# Fitting a minibinder to an oily patch on a sialyltransferase

An oily protein surface with a polar rim poses a chemical problem: a binder must cover the hydrophobic side chains without leaving nearby polar groups short of partners. Our target, lipooligosaccharide sialyltransferase (LST) from Leptotrichia, offers such a site. A short helix presents I80, F81, Y83 and M84, a strand carries E70 and F72, and the loop between them runs through T73, S74, I76 and P77.

The target sequence: MQKALGENKNERNKKVVFLSQPLEEDESLTHKETVELYKKIFKNYNESDMLFKLHPRGIFTYKDEFPEMEIFTSKIPFQIFEYMGVYFDTVATIYSTAVWDIKNARKIDFFGTKVHPKLLAQFGNIEK

The starting binder, a 64-residue helical minibinder: MEEFFREVYRELAKNGDVKEFIEFLKRLLKRTSDEEEKKEIEELIEAFEEDEEDAKIFRRIVLQ

This is the structural model for those sequences.
Amino acid sequence: MQKALGENKNERNKKVVFLSQPLEEDESLTHKETVELYKKIFKNYNESDMLFKLHPRGIFTYKDEFPEMEIFTSKIPFQIFEYMGVYFDTVATIYSTAVWDIKNARKIDFFGTKVHPKLLAQFGNIEK
Amino acid sequence: MEEFFREVYRELAKNGDVKEFIEFLKRLLKRTSDEEEKKEIEELIEAFEEDEEDAKIFRRIVLQ
């Protein structure tokens, strides 16, 4: 059965970019604590739609724990995507302040330091 | 800066060979005089030489 002419819409690739912070690398959280936190956060999304942008000081990619998530390890400034005309569905972060200048996302998901008591204790309450 | 990156976009769309794209960036760098633009191109070159998979991901994201 064929669709009516002129109504063929391409399915949109939705891309969620997670701007990571060096939680395990800075020993703010252990590996287990970091993975458990990311499991809680990433339940909001489809892993295959996610891009994990590694922090410039980041080392750990968590690919084994989130095998469908794409890892982007580049240190390029996120704003280069804006210069290239890229528009994301969602940019997500725990507490990166870089999100306040982002103009190329439909929405910003700012989780804040309240998502983990160790982050709240170390950094205080950071919320949008 | 956005007009500067229009040329980068056109080259990225032209072919999918990461090594050829990196060589394009190096040629662009040699003829670019603005220091901020040079810095951005240098960061792209360094990033994509360190991990060519990142260049493939970047291309896919930009061209989608």

All structures and binding outcomes here are computer predictions, not measurements. Each variant is compared with the baseline, the best design up to that point. Replaced residues always belong to the binder, and the residues they contact belong to the target.

## The hydrophobic patch and its rim

What happens with E2->K, E40->K and I61->F? E2 touches the target's Y83 near the like-charged E82, E40 lies against I80, and I61 nestles among L51, F81, V86 and F88.

Prediction: This variant is expected to impair binding, so the baseline stays. K2 finds no steady partner, K40 touches I80 and Y83, and F61 adds K15 to the old contacts. The contacts do not explain the setback.

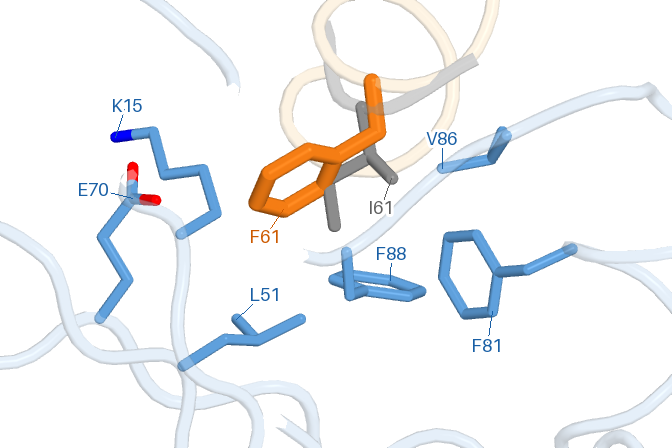
I61->F near target L51, F81, V86 and F88, with the old side chain gray, the new one orange and target residues blue. These views use one predicted model apiece and draw its polar contacts as dashes; the text counts only contacts that most of the models share.

How about F5->V, E40->T and F58->V? F5 covers the target's Y83 and M84, E40 meets I80, and F58 spans F72, I76, I80, F81 and M84.

Prediction: Modelled binding is greatly impaired. The pose shifts, V5 retains only Y83, T40 moves to Y83, and V58 reaches just F72 and F81. Valines probably leave hydrophobic surface uncovered, though no single replacement can be blamed.

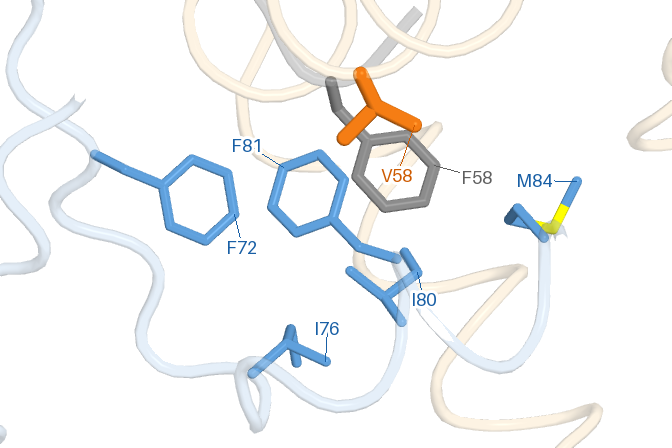
F58->V beside target F72, I76, I80, F81 and M84.

What do E40->L, L44->M and I57->L do? E40 rests on the target's I80, L44 on I76 and I80, and I57 on F72.

Prediction: Computed binding hardly changes, and the baseline stands. L40 moves to P77, M44 keeps only I80, and L57 adds L51 and E70, while the binder's F58 loses M84. Gains and losses may cancel.

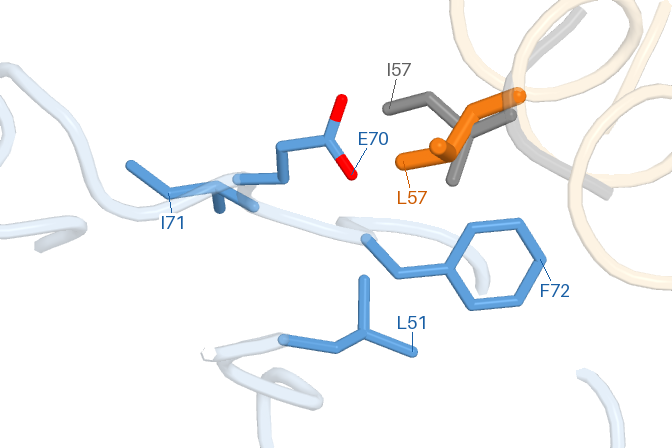
I57->L with target L51, E70, I71 and F72.

And E43->L, A47->L and F58->L? E43 touches the target's P77, A47 only grazes S74 and I76, and F58 sits amid the hydrophobic patch.

Prediction: The variant is predicted to bind about as well as the baseline and is not kept. L58 reaches only F72 and F81, but L43 and L47 both meet I76. These leucines may make up for the missing ring.

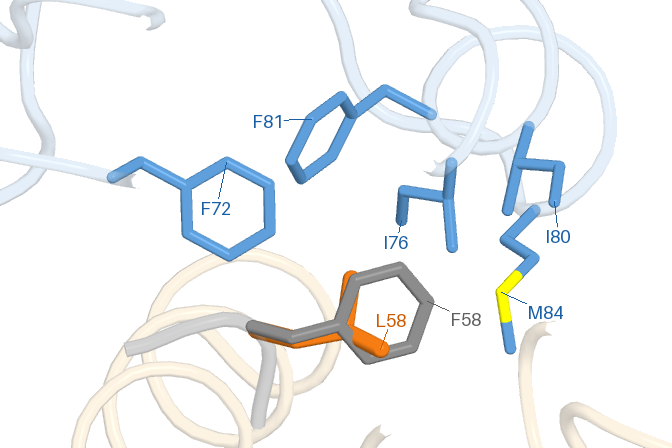
F58->L among target F72, I76, I80, F81 and M84.

## The S74 loop and the E70 strand

What does A47->E do alone? The alanine is scarcely in contact with the target's S74 and I76.

Prediction: It is predicted to impair binding severely. E47 forms a hydrogen bond to S74, but the binder's V8, E43 and L44 lose contact with M84, P77 and I80, respectively. Since leucine was tolerated here in a combination, the likely problem is a charge that is costly to shield from water.

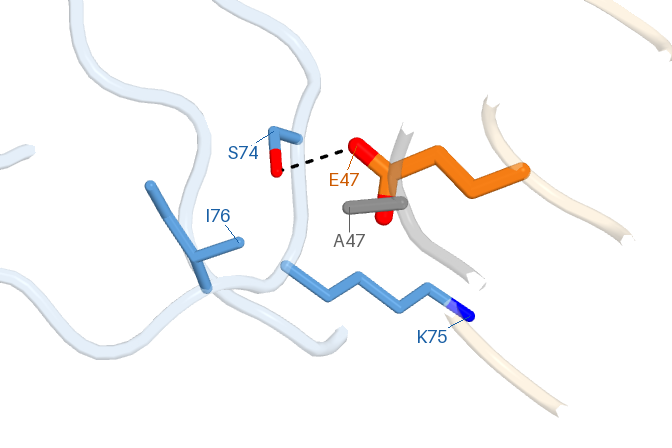
A47->E next to target S74, K75 and I76.

How do L44->I, R60->Y and V62->M fare? L44 touches the target's I76 and I80, R60 forms a salt bridge with E70, and V62 lies on M84 and V86.

Prediction: Computed binding is far weaker, and no reliable pose emerges. Without contacts to inspect, the cause among these replacements remains open.

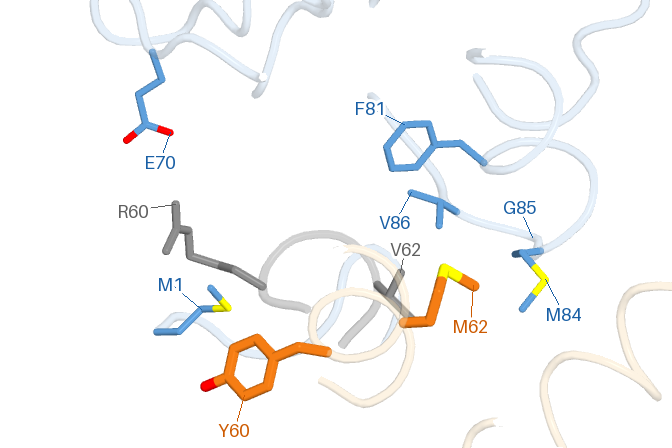
V62->M and R60->Y with target E70, F81, M84 and V86.

What follows from E2->P, E43->L and A47->S? E2 sits by the target's Y83 and acidic E82, E43 meets P77, and A47 is just within reach of S74.

Prediction: The trio is predicted to improve binding and becomes the baseline. P2 has no steady contact, L43 stays on P77, and S47 hydrogen-bonds to S74. Serine offers that bond without glutamate's charge, and removing E2 may ease repulsion, but their contributions cannot be separated.

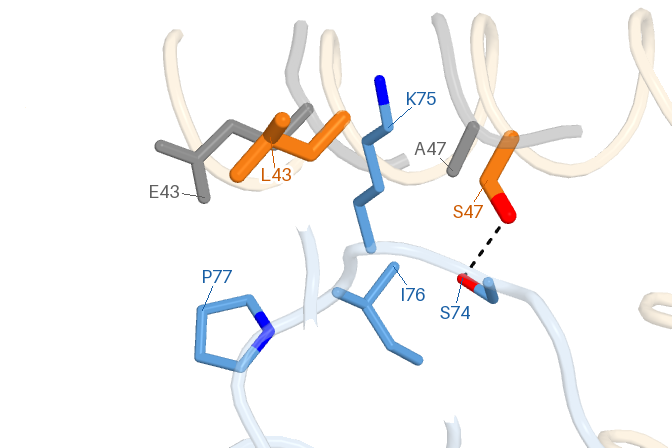
A47->S and E43->L along target S74, K75, I76 and P77.

## Around Y83 and M84

What does F5->Y change? The phenylalanine in binder helix 1 covers the target's Y83 and M84.

Prediction: Modelled binding is essentially unchanged, so the baseline remains. Y5 keeps both partners and adds I80. The shared ring probably does the work, with little help from the hydroxyl.

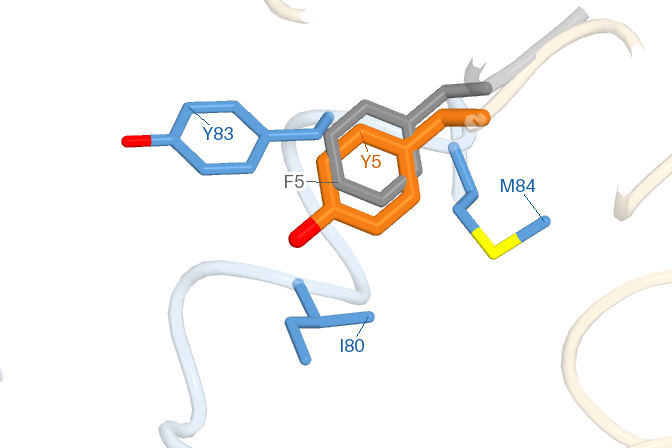
F5->Y against target I80, Y83 and M84.

What about V8->A, L44->V and F58->Y? V8 touches the target's M84, L44 touches I76, and F58 contacts F72, I76, I80 and F81.

Prediction: Together they greatly impair predicted binding, leaving no dependable pose. Smaller side chains may open gaps, and tyrosine may push a hydroxyl into oily surroundings, but neither idea is tested alone.

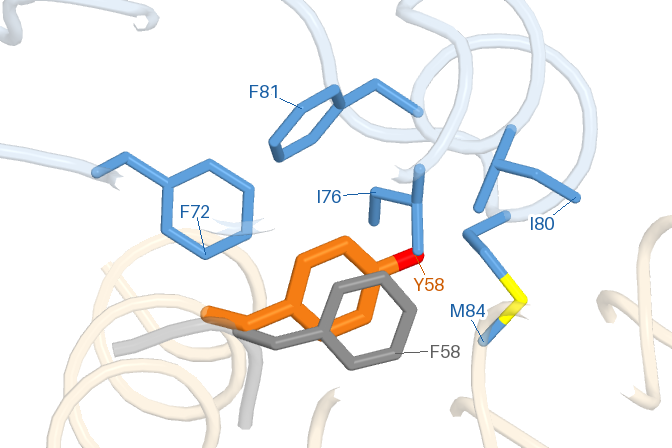
F58->Y with target F72, I76, I80, F81 and M84.

How does F5->Y fare alongside E40->N and I57->M? F5 lies on the target's Y83 and M84, E40 now only brushes I80 and Y83, and I57 meets E70 and F72.

Prediction: Binding is expected to improve, and all three replacements carry forward. Y5 keeps the ring's partners, N40 settles on I80, and flexible M57 extends along E70, I71 and F72. The binder's E36 also gains a hydrogen bond to Y83. Since F5->Y alone made little difference, the benefit probably involves N40, M57 or the combination.

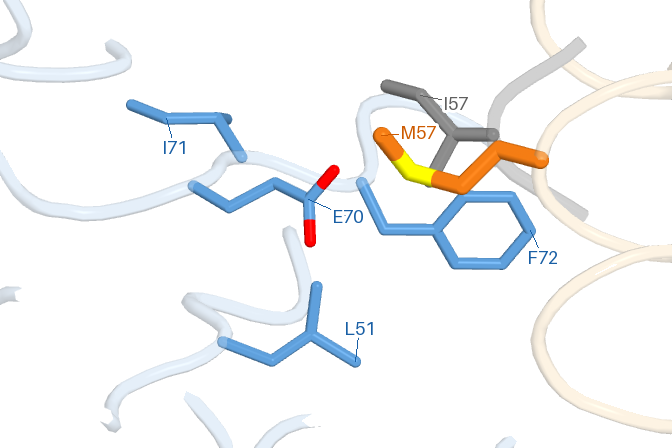
I57->M beside target L51, E70, I71 and F72.

## Helix 4 and the binder's tail

What comes of Y5->R, L44->A and Q64->R? Y5 covers the target's Y83 and M84, L44 meets I76 and I80, and Q64 touches N13 and hydrogen-bonds to the Y87 backbone.

Prediction: Computed binding stays level, and the baseline holds. In a shifted pose, R5 hydrogen-bonds to the Y83 backbone, A44 keeps both partners, and R64 forms a salt bridge with E70. These polar links may merely offset lost contacts with M84 and Y83.

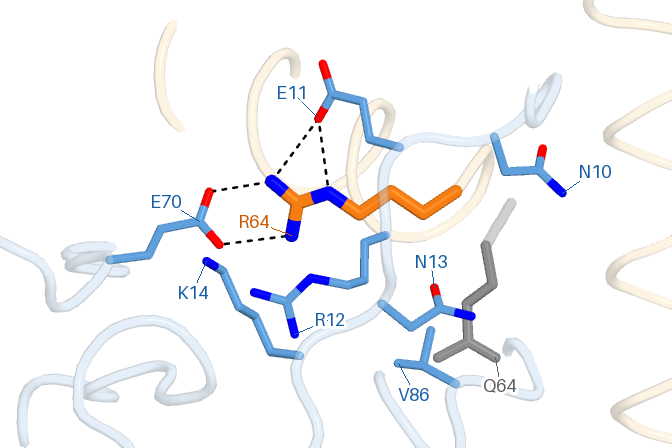
Q64->R near target E11, R12, N13 and E70.

What is the effect of S47->T, D54->L and R60->Y? S47 hydrogen-bonds to the target's S74 and D54 to T73, while R60 touches E11 and pairs with E70.

Prediction: No clear change in binding is predicted, and the variant is set aside. T47 preserves the S74 bond, L54 rests on F72, and Y60 has no steady partner. The salt bridge therefore looks dispensable here, and R60->Y alone seems unlikely to explain the earlier loss of pose.

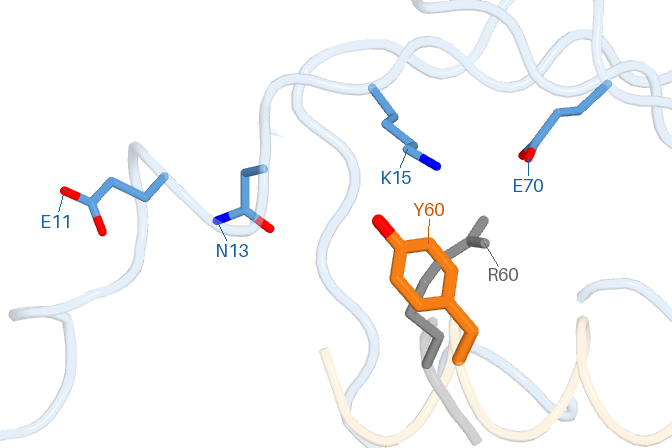
R60->Y with target E11, N13, K15 and E70.

Does Q64->N matter? The terminal glutamine touches the target's N13 and bonds to the Y87 backbone.

Prediction: Modelled binding is much the same, so glutamine stays. The shorter N64 loses the hydrogen bond and only skims R12 and N13. A bond at a chain end, competing with water, may be worth little.

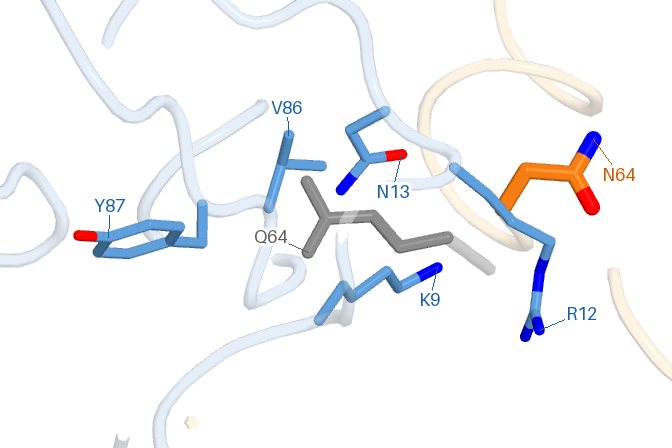
Q64->N near target R12, N13 and Y87.

What happens with M57->G, V62->H and Q64->M? M57 follows the target's E70, I71 and F72, V62 touches F81, M84 and V86, and Q64 meets N13 and Y87.

Prediction: A steep drop in binding is predicted, with no trustworthy pose. Glycine removes a side chain and tends to loosen helices, while histidine brings polar bulk to an oily spot. Either could contribute.

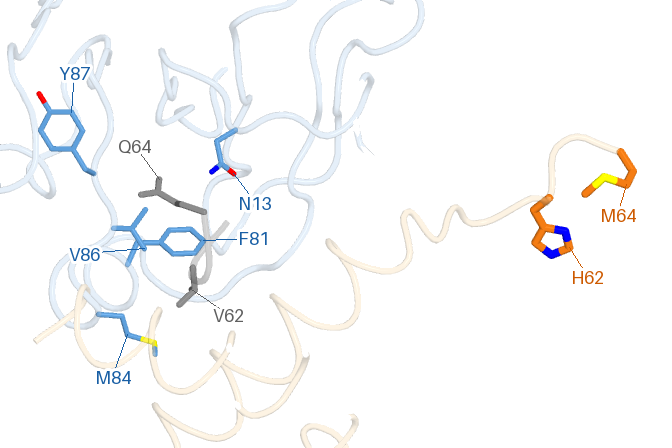
V62->H and Q64->M, laid onto the baseline's pose, with target N13, F81, M84, V86 and Y87.

## Facing I76 and F72

What does L43->A do? This leucine in binder helix 3 leans on the target's P77.

Prediction: The replacement is predicted to improve binding and joins the baseline. A43 touches I76 instead, and the binder's E36 now also rests against Y83. A small, helix-friendly side chain may let helix 3 sit more comfortably against the loop.

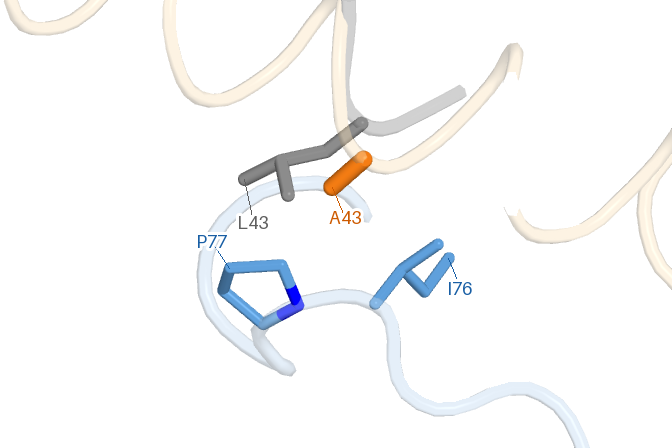
L43->A beside target I76 and P77.

And F58->Q alone? The ring contacts the target's F72, I76, I80, F81 and M84.

Prediction: Glutamine is expected to impair binding greatly, and no convincing pose remains. This single replacement ties the loss to position 58, probably because a polar amide cannot replace a hydrophobic side chain in these surroundings.

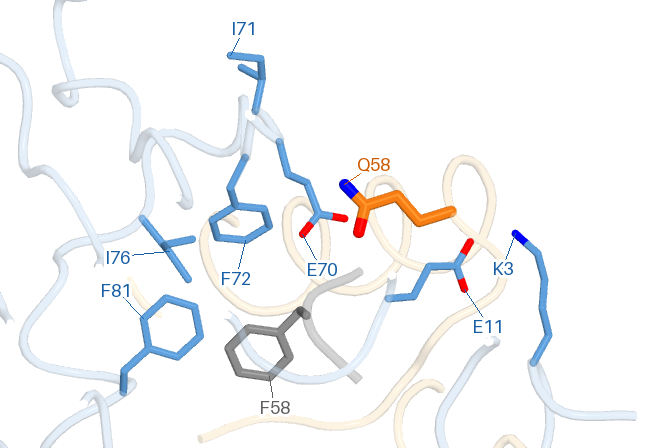
F58->Q, laid onto the baseline's pose, with target F72, I76 and F81.

How do D54->E, F58->M and R59->E fare? D54 hydrogen-bonds to the target's T73 and touches S74, F58 occupies the patch, and R59 has no steady partner.

Prediction: Computed binding is heavily impaired, again without a reliable pose, and the baseline stays. Methionine may fit less well than the ring, but the longer acid at 54 and the charge reversal at 59 could also be responsible.

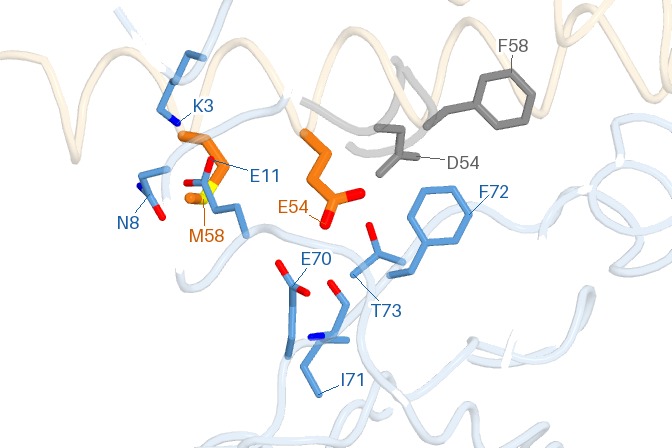
F58->M and D54->E, laid onto the baseline's pose, with target E70, I71, F72 and T73.

## The whole interface

The best design carries E2->P, F5->Y, E40->N, E43->A, A47->S and I57->M relative to the start. It is predicted to bind far better, with a confidently modelled interface.

Its sequence: MPEFYREVYRELAKNGDVKEFIEFLKRLLKRTSDEEEKKNIEALIESFEEDEEDAKMFRRIVLQ

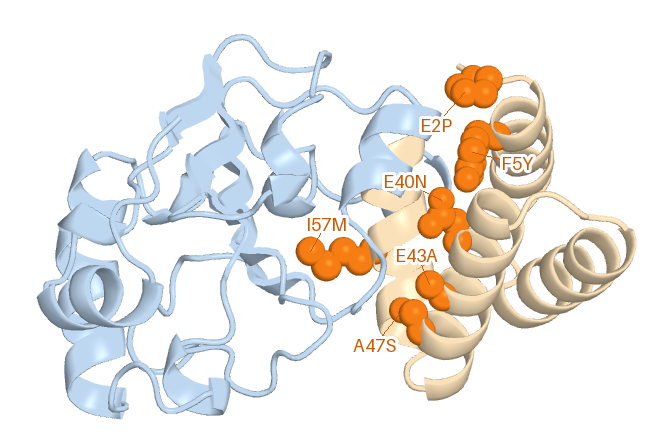
The final complex, with the target pale blue, the binder pale orange and side chains that differ from the start as orange spheres.

The predictions favor a hydrophobic center built on the binder's F58, facing the target's F72, I76, I80, F81 and M84. Only leucine was tolerated in its place, and then alongside other added leucines. The binder's I61 and V62 extend this surface toward the target's V86, and M57 follows the E70 strand. Either phenylalanine or tyrosine at binder position 5 covers the target's Y83 and M84, while L44 meets I76 and I80.

At the rim, the predictions favor modest, uncharged binder side chains: alanine at 43, serine or threonine at 47 to bond with the target's S74, and, less certainly, proline at 2 and asparagine at 40. The polar links from the binder's D54, R60 and Q64 appear negotiable.

The clearest things to avoid are glutamine at 58 and glutamate at 47, each predicted to be very damaging alone. Larger residues at 62, β-branched ones at 44 and glycine at 57 deserve caution, though they were tried only in combinations.